Student: How does an antibody grip a site where greasy and aromatic side chains sit among charged glutamates, which are costly to bury without partners? The target is a Mov34/MPN/PAD-1 family protein from Gammaproteobacteria.

Its sequence is: IGKHILLTMNRIWISEELVDTIITEIVSYAPLETGGAFFGYQAENNDIVITHLISSGPKAKHKKFSFEPDQEYQLSQMEIIYYENEGRLSYLGDWHSHPVSSP

The starting antibody Fv is: VH: EVQLVESGGGLVQPGGSLRLSCAASEFTISSYSMSWVRQAPGKGLEWVSVILTAGSTYYADSVKGRFTISRDSSKNTLYLQMNSLRAEDTAVYYCARLKFPPYFEYWGQGTLVTVSS VL: DIQMTQPPSPLFASVGDRVTITCRASQSINNNLAWYQQKPGKAPKLLIYKASTLQSGVPSRFSGSGSETEFTLTISSLQPDDFATYYCQQYYGLPTTFGQGTKVEIK

Folding the sequences together gives this model.
């Protein structure tokens, strides 16, 4: 695992590479919303370690004030990561961007 | 209502082969991960195999290389091809629909496989 | 493999009793635990998932509690329909595994 950036809340670990991926995604879609899912594990000390990002998917709907992920794609990716890692990794949560304030 | 109906069980000699079928109704089989779970007579439950929504397959170590899970979306049917059967494969075989993470939401009534000389 | 241990069968009870069935995991499984009911000659039926969430259509007399390694299924007032074998399942890791079952029999 590469470098990790400790987020100051909730003791969450995520690599610089994954953060850069999120930022790149946000910039490429602005002013439209985008998002994804976090996958990883809870360490023995209760820290959360994010190891994978699951993209919004090819059928996601990106709009100025809303975002609708490709749920079928995301479920499929979650299943693959889970089984390929012998169940050691799990869904941790979602993220999405708000590049423009909502009316 | 969701229904799963297994068929194809029977008596087979050690080393033999058998193909189980599980017909699904009230849902599209390829939209869900599907699994086989078995229960030896008088014993508990043992997971056997899964086919994911995307089609990837995974197996318990006890059946790897001998069993193959598959599905046919046009017939809305799940299959388990069982080769090189052993006495310890004797069980009622259930097909089941999974959620993620994988608990077994709906079960069929099962089909008995007996492996005996 | 994660081993799931249930108390020895049978557990004898009368209609109206509060019945508690325990399940222990060999390591922490967070709340990734399900409970199933199985009657003789029938398929298992999902009762509870995520340790405490009741499956749709399951009577409210069933409840689940616990986390990490210790889990309980409780039947608040046993009904005639509840005499069955109960299995716990962990779905935290692969392979997913089941307890040996706890049979609830009439006293």
């Amino acid at each position: 695992i590469g470098k990790h950036i400790l987020l100051t809340m909730n003791r969450i670990w995520i690599s610089e590479e994954l953060v850069d991926t999120i930022i790149t995604e946000i910039v490429s879609y602005a002013p439209l919303e985008t998002g994804g899912a976090f996958f990883g594990y809870q360490a023995e000390n209760n820290d959360i370690v994010i190891t994978h990002l699951i993209s919004s998917g090819p059928k996601a709907k990106h709009k100025k004030f809303s975002f609708e992920p490709d749920q079928e794609y995301q479920l499929s990716q979650m299943e693959i990561i889970y089984y390929e890692n012998e169940g050691r990794l799990s869904y941790l949560g979602d993220w999405h961007s708000h590049p423009v304030s909502s009316p | 209502e969701v229904q799963l109906v297994e068929s194809g069980g029977g008596l087979v000699q050690p080393g033999g082969s058998l193909r189980l079928s599980c017909a699904a109704s009230e849902f599209t089989i390829s939209s869900y991960s599907m699994s086989w779970v078995r229960q030896a007579p008088g014993k508990g439950l043992e997971w056997v195999s899964v086919i994911l929504t995307a089609g990837s397959t995974y197996y318990a170590d006890s059946v790897k290389g001998r069993f193959t899970i598959s599905r046919d979306s046009s017939k809305n049917t799940l299959y388990l091809q069982m080769n090189s059967l052993r006495a310890e494969d004797t069980a009622v075989y259930y097909c089941a629909r999974l959620k993620f993470p994988p608990y077994f939401e709906y079960w069929g009534q099962g089909t008995l496989v007996t492996v005996s000389s | 493999d994660i081993q799931m241990t249930q108390p020895p069968s049978p557990l004898f009870a009368s209609v109206g009793d509060r019945v508690t069935i325990t399940c222990r995991a060999s390591q922490s499984i967070n709340n990734n635990l399900a409970w199933y009911q199985q009657k003789p000659g029938k398929a298992p039926k999902l009762l509870i998932y995520k340790a405490s969430t009741l499956q749709s259509g399951v009577p409210s007399r069933f409840s689940g509690s616990g986390s990490e390694t210790e889990f309980t299924l409780t039947i608040s007032s046993l009904q005639p329909d509840d005499f069955a074998t109960y299995y716990c399942q962990q779905y935290y890791g692969l392979p997913t595994t089941f307890g040996q079952g706890t049979k609830v029999e009439i006293k």

Tutor: All structures and outcomes here are computed, not measured. Numbering runs sequentially along each chain. Initially, heavy Ser33 and Thr53 hydrogen-bond to target Glu79, while heavy Val50, Leu52 and Tyr58 surround target Tyr83. Heavy Phe100 and Pro102 and light Leu94 lie against target Tyr82.

Student: What comes of heavy serine 56 to asparagine with light threonine 96 to leucine?

Tutor: Predicted affinity increases, and this variant becomes the parent. Heavy residue 56 still only grazes target Ile80, but light Leu96 now brushes target Tyr82, and heavy Tyr58 gains a hydrogen bond to target Glu84. Either replacement could be responsible.

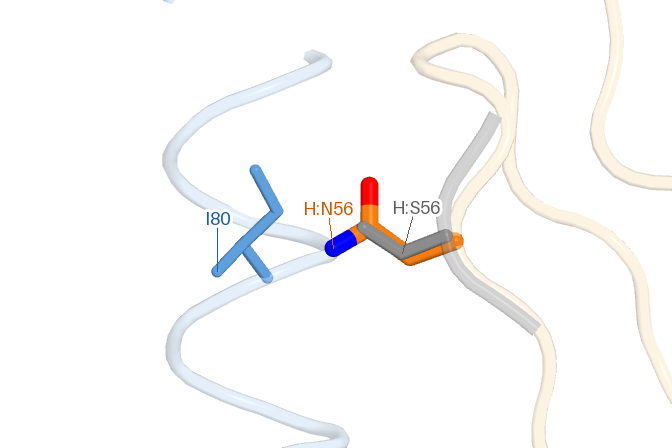
Heavy serine 56 to asparagine near target Ile80, with the old side chain gray, the new one orange and the target blue. Dashes in these pictures mark polar contacts in a single prediction; the text goes by what most predictions agree on, which may be fewer bonds.

Student: And heavy alanine 54 to tryptophan with heavy asparagine 56 to leucine?

Tutor: The calculation strongly disfavors them. The larger side chains press against target Ser76 and Ile80, previously just grazed, but heavy Thr53 loses both hydrogen bonds to target Glu79, and heavy Phe100 leaves target Phe39. The added bulk may displace more valuable contacts.

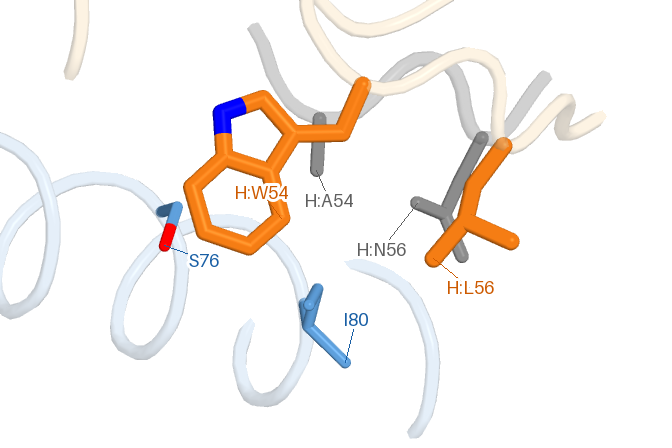
Heavy alanine 54 to tryptophan and asparagine 56 to leucine, with target Ser76 and Ile80.

Student: What about light tyrosine 92 to isoleucine with light leucine 96 to tyrosine?

Tutor: Predicted affinity is far lower. Both original residues skim target Tyr82, and light Tyr92 also skims target Gly87. The variant cannot be placed reliably, so its contacts offer no explanation.

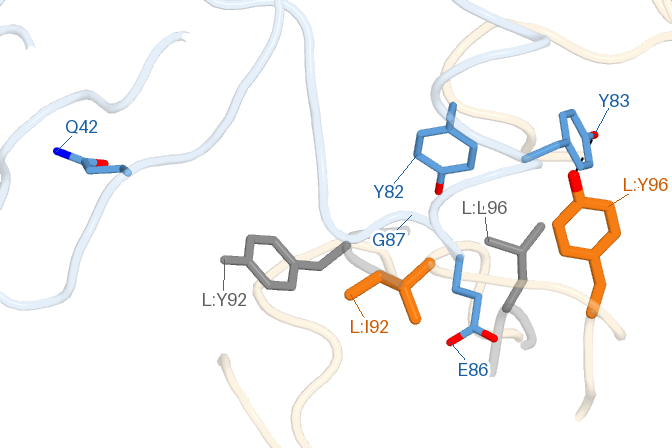
Light tyrosine 92 to isoleucine and leucine 96 to tyrosine, near target Tyr82, Tyr83 and Gly87.

Student: Heavy proline 102 to tryptophan, together with light asparagine 30 to threonine?

Tutor: That pair is predicted to impair binding severely. In the parent, heavy Pro102 nestles against target Tyr82 and Tyr83, while light Asn30 hardly reaches target Gln42. Tryptophan might crowd the tyrosines, but no dependable arrangement emerges to confirm this.

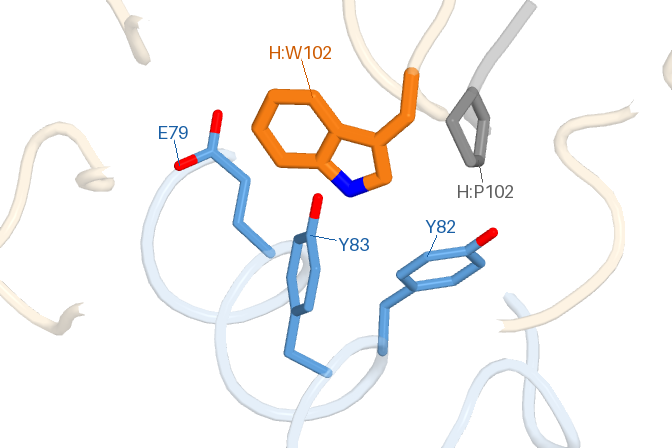
Heavy proline 102 to tryptophan, with target Glu79, Tyr82 and Tyr83.

Student: How do heavy phenylalanine 100 to asparagine and light leucine 96 to phenylalanine fare?

Tutor: Predicted affinity decreases sharply, and the docking is uncertain. Heavy Phe100 spans target Phe39, Leu75, Met78, Glu79 and Tyr82, a largely nonpolar patch that a small amide probably covers poorly. The larger light residue 96, near target Tyr82, could also contribute.

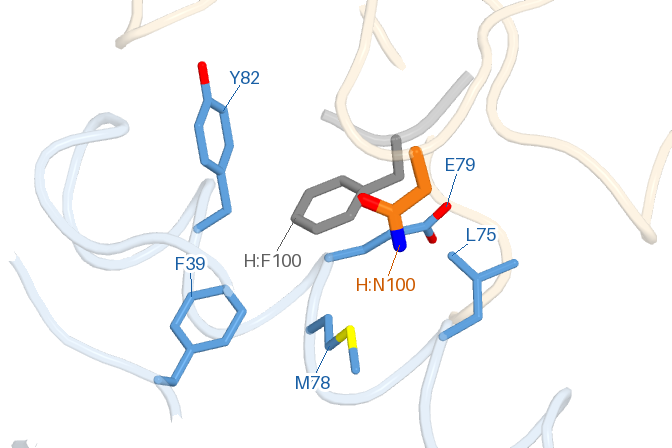
Heavy phenylalanine 100 to asparagine, laid onto the parent's pose, with target Phe39, Leu75, Met78, Glu79 and Tyr82.

Student: And heavy phenylalanine 100 to isoleucine with heavy proline 102 to leucine?

Tutor: This variant is heavily disfavored by the calculation, with no trustworthy placement. Both residues remain hydrophobic, so greasiness alone seems insufficient around target Tyr82. The flat ring, proline's constraint on the loop, or both may matter.

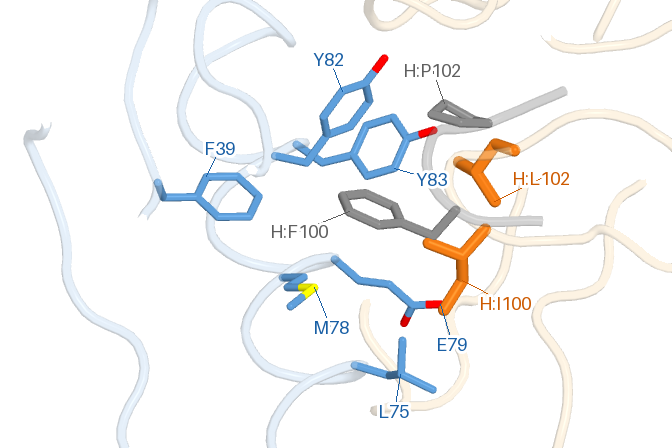
Heavy phenylalanine 100 to isoleucine and proline 102 to leucine, near target Phe39, Tyr82 and Tyr83.

Student: What happens with heavy leucine 52 to isoleucine and heavy leucine 98 to threonine?

Tutor: They are predicted to improve binding, and both carry forward. Heavy Ile52 meets target Glu79, Ile80 and Tyr83 just as leucine does, and heavy residue 98 stays at the fringe of target Tyr83. These unchanged contacts do not explain the gain.

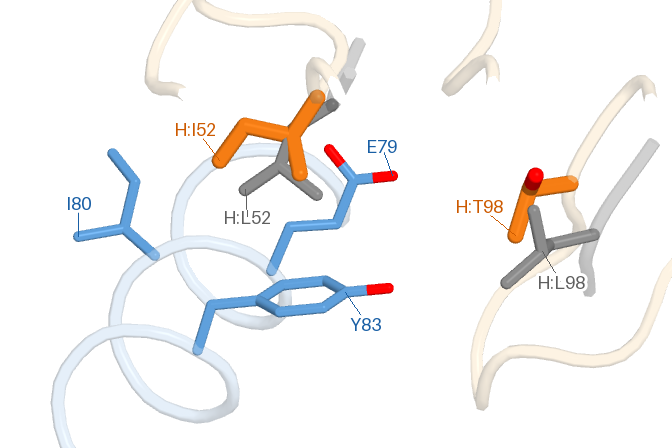
Heavy leucine 52 to isoleucine and leucine 98 to threonine, with target Glu79, Ile80 and Tyr83.

Student: Heavy valine 50 to alanine, plus heavy phenylalanine 100 to leucine?

Tutor: Predicted affinity is lower than the parent's. Heavy Ala50 still meets target Tyr83, but heavy Pro102 loses its packing there. Heavy Leu100 keeps most of the ring's partners yet misses target Phe39, suggesting that leucine lacks the reach.

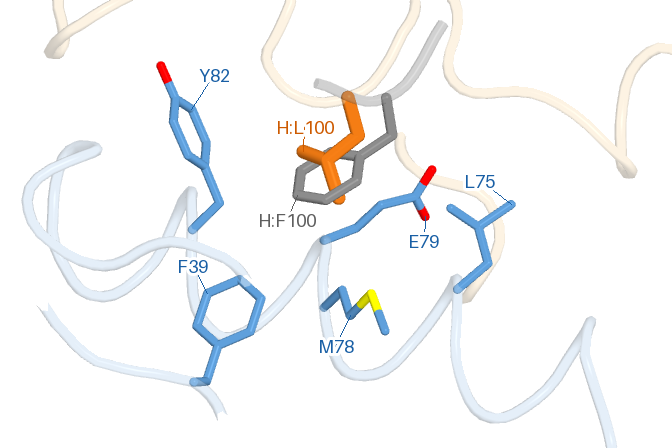
Heavy phenylalanine 100 to leucine, with target Phe39, Leu75, Met78, Glu79 and Tyr82.

Student: What about heavy serine 33 to alanine with light tyrosine 92 to glycine?

Tutor: The calculation favors this pair, making it the new parent. Heavy Ala33 gives up serine's hydrogen bond to target Glu79, so that bond appears dispensable. Light Gly92 retains glancing contacts with target Tyr82 and Gly87 and adds one with Arg88. Glycine may let the loop settle more comfortably, though neither replacement is tested alone.

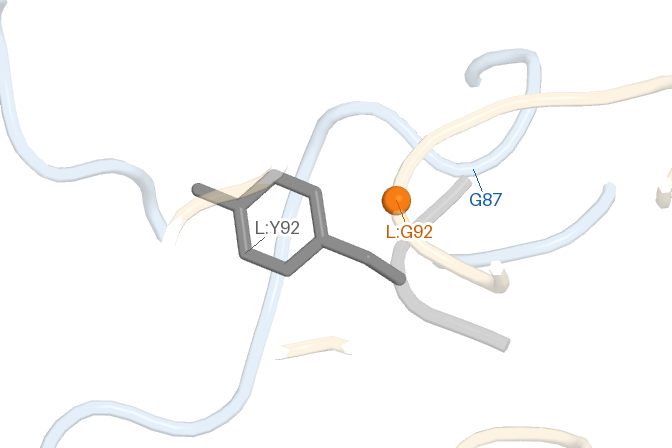
Light tyrosine 92 to glycine, beside target Gly87.

Student: And heavy isoleucine 52 to valine with heavy proline 102 to tyrosine?

Tutor: Predicted affinity decreases. Heavy Tyr102 keeps both target tyrosines and adds Glu79, and light Gly93 gains a backbone hydrogen bond with target Gly87. However, the shorter heavy Val52 loses target Ile80, and heavy Tyr58 no longer rests against target Glu84. Those losses may outweigh the gains.

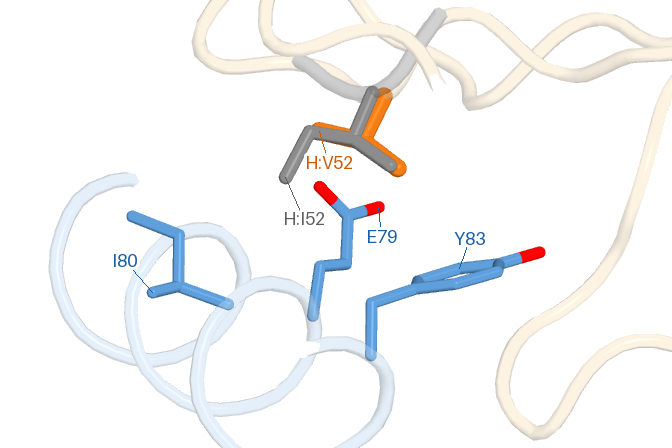
Heavy isoleucine 52 to valine, with target Glu79, Ile80 and Tyr83.

Student: How about heavy tyrosine 58 to asparagine with heavy proline 102 to leucine?

Tutor: Together they are predicted to impair binding greatly. Heavy Asn58 retains target Tyr83 but loses both packing and hydrogen bonding with Glu84, plausibly because it is too short. Heavy Leu102 still meets both target tyrosines, though it may alter the loop. New contacts from heavy Ala54 to target Ile80 and heavy Pro101 to target Tyr82 do not compensate.

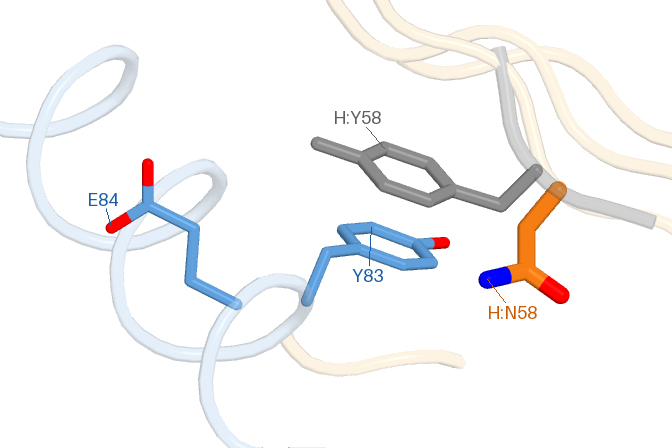
Heavy tyrosine 58 to asparagine, with target Tyr83 and Glu84.

Student: Heavy tyrosine 58 to arginine, alongside light leucine 94 to threonine?

Tutor: Predicted affinity is about the same, so the parent stays. Heavy Arg58 and light Thr94 add hydrogen bonds to the target backbone at Tyr83 and Glu86 respectively, but relinquish target Glu84 and Tyr82. Heavy Pro102 also slips off target Tyr83. The exchanges seem to cancel.

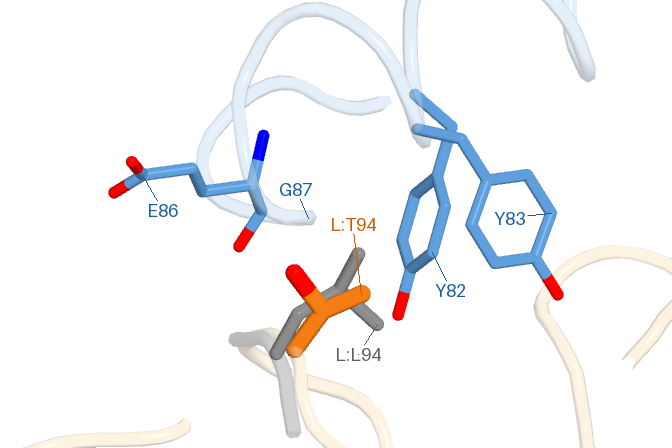
Light leucine 94 to threonine, with target Tyr82, Tyr83, Glu86 and Gly87.

Student: What follows from heavy isoleucine 52 to glutamine and heavy threonine 53 to serine?

Tutor: The variant is disfavored by the calculation. Heavy Gln52 trades packing against target Ile80 for a hydrogen bond to its backbone. Heavy Ser53 keeps both bonds to target Glu79 but lacks threonine's packing, and heavy Tyr58 shifts from target Glu84 to Glu86. Polar contacts seem a poor substitute for close fit here.

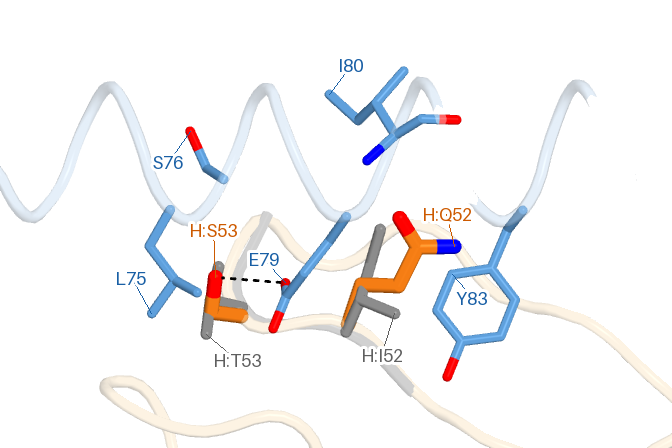
Heavy isoleucine 52 to glutamine and threonine 53 to serine, near target Glu79, Ile80 and Tyr83.

Student: And heavy isoleucine 52 to tyrosine with light leucine 94 to arginine?

Tutor: Predicted affinity is much lower. Light Arg94 forms a salt bridge with target Glu86 but leaves Tyr82. Heavy Tyr52 loses target Ile80 and Tyr83, heavy Val50 loses target Tyr83, and heavy Tyr58 loses target Glu84. A charge pair apparently cannot repay such widespread disruption.

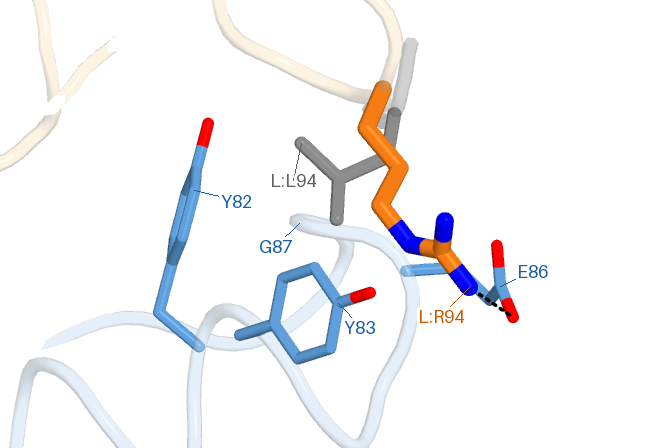
Light leucine 94 to arginine, with target Tyr82, Tyr83, Glu86 and Gly87.

Student: What about heavy alanine 54 to serine with light asparagine 30 to serine?

Tutor: Predicted affinity is essentially unchanged, and neither is kept. Heavy Ser54 sits more firmly against target Ile80, while light Ser30 drops a faint contact with target Gln42. Both positions seem peripheral enough to accept a small side chain.

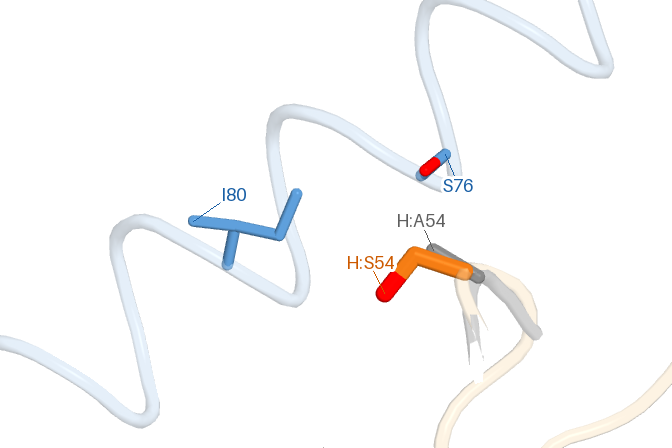
Heavy alanine 54 to serine, with target Ser76 and Ile80.

Student: Which design is best overall?

Tutor: The one carrying heavy Ala33, Ile52, Asn56 and Thr98 with light Gly92 and Leu96. Its predicted affinity is far higher than the starting design's, and its interface is modelled with confidence.

Its sequence is: VH: EVQLVESGGGLVQPGGSLRLSCAASEFTISSYAMSWVRQAPGKGLEWVSVIITAGNTYYADSVKGRFTISRDSSKNTLYLQMNSLRAEDTAVYYCARTKFPPYFEYWGQGTLVTVSS VL: DIQMTQPPSPLFASVGDRVTITCRASQSINNNLAWYQQKPGKAPKLLIYKASTLQSGVPSRFSGSGSETEFTLTISSLQPDDFATYYCQQYGGLPLTFGQGTKVEIK

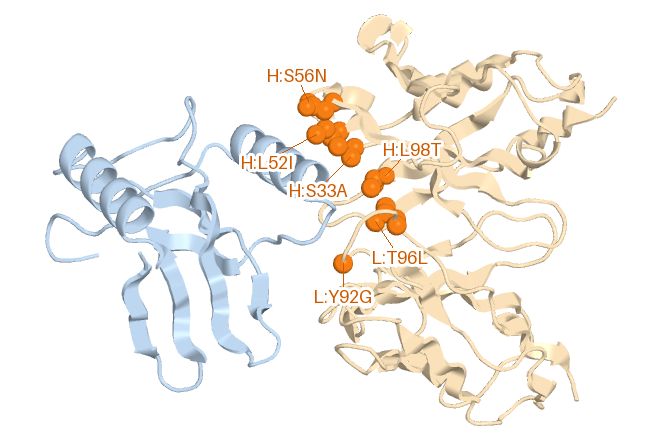
The whole final complex, with the target pale blue, the binder pale orange and side chains that differ from the start as orange spheres.

Student: So what does this target want from a binder?

Tutor: The predictions favor snug packing around target Tyr82 and Tyr83, with neutral hydrogen-bonding partners for the glutamates. Because the replacements come in pairs, individual preferences remain inferences.

On the heavy chain, that means an aromatic Phe100 reaching target Phe39, a compact Pro102 against both tyrosines, and branched hydrophobic Val50 and Ile52 on target Tyr83, with Ile52 also covering target Ile80. Heavy Thr53 and Tyr58 combine packing with hydrogen bonds to target Glu79 and Glu84 respectively. On the light chain, Tyr91 and Leu94 offer backbone hydrogen bonds to target Tyr82 and Glu86, and the leucine adds nonpolar cover. Heavy Arg58 with light Thr94 is a comparable alternative.

The calculation disfavors variants that shrink heavy Phe100, replace heavy Pro102, cut heavy Tyr58 down to asparagine, or put large rings at heavy 52, heavy 54 or light 96. It also argues against buying a new hydrogen bond or salt bridge at the expense of the central packing.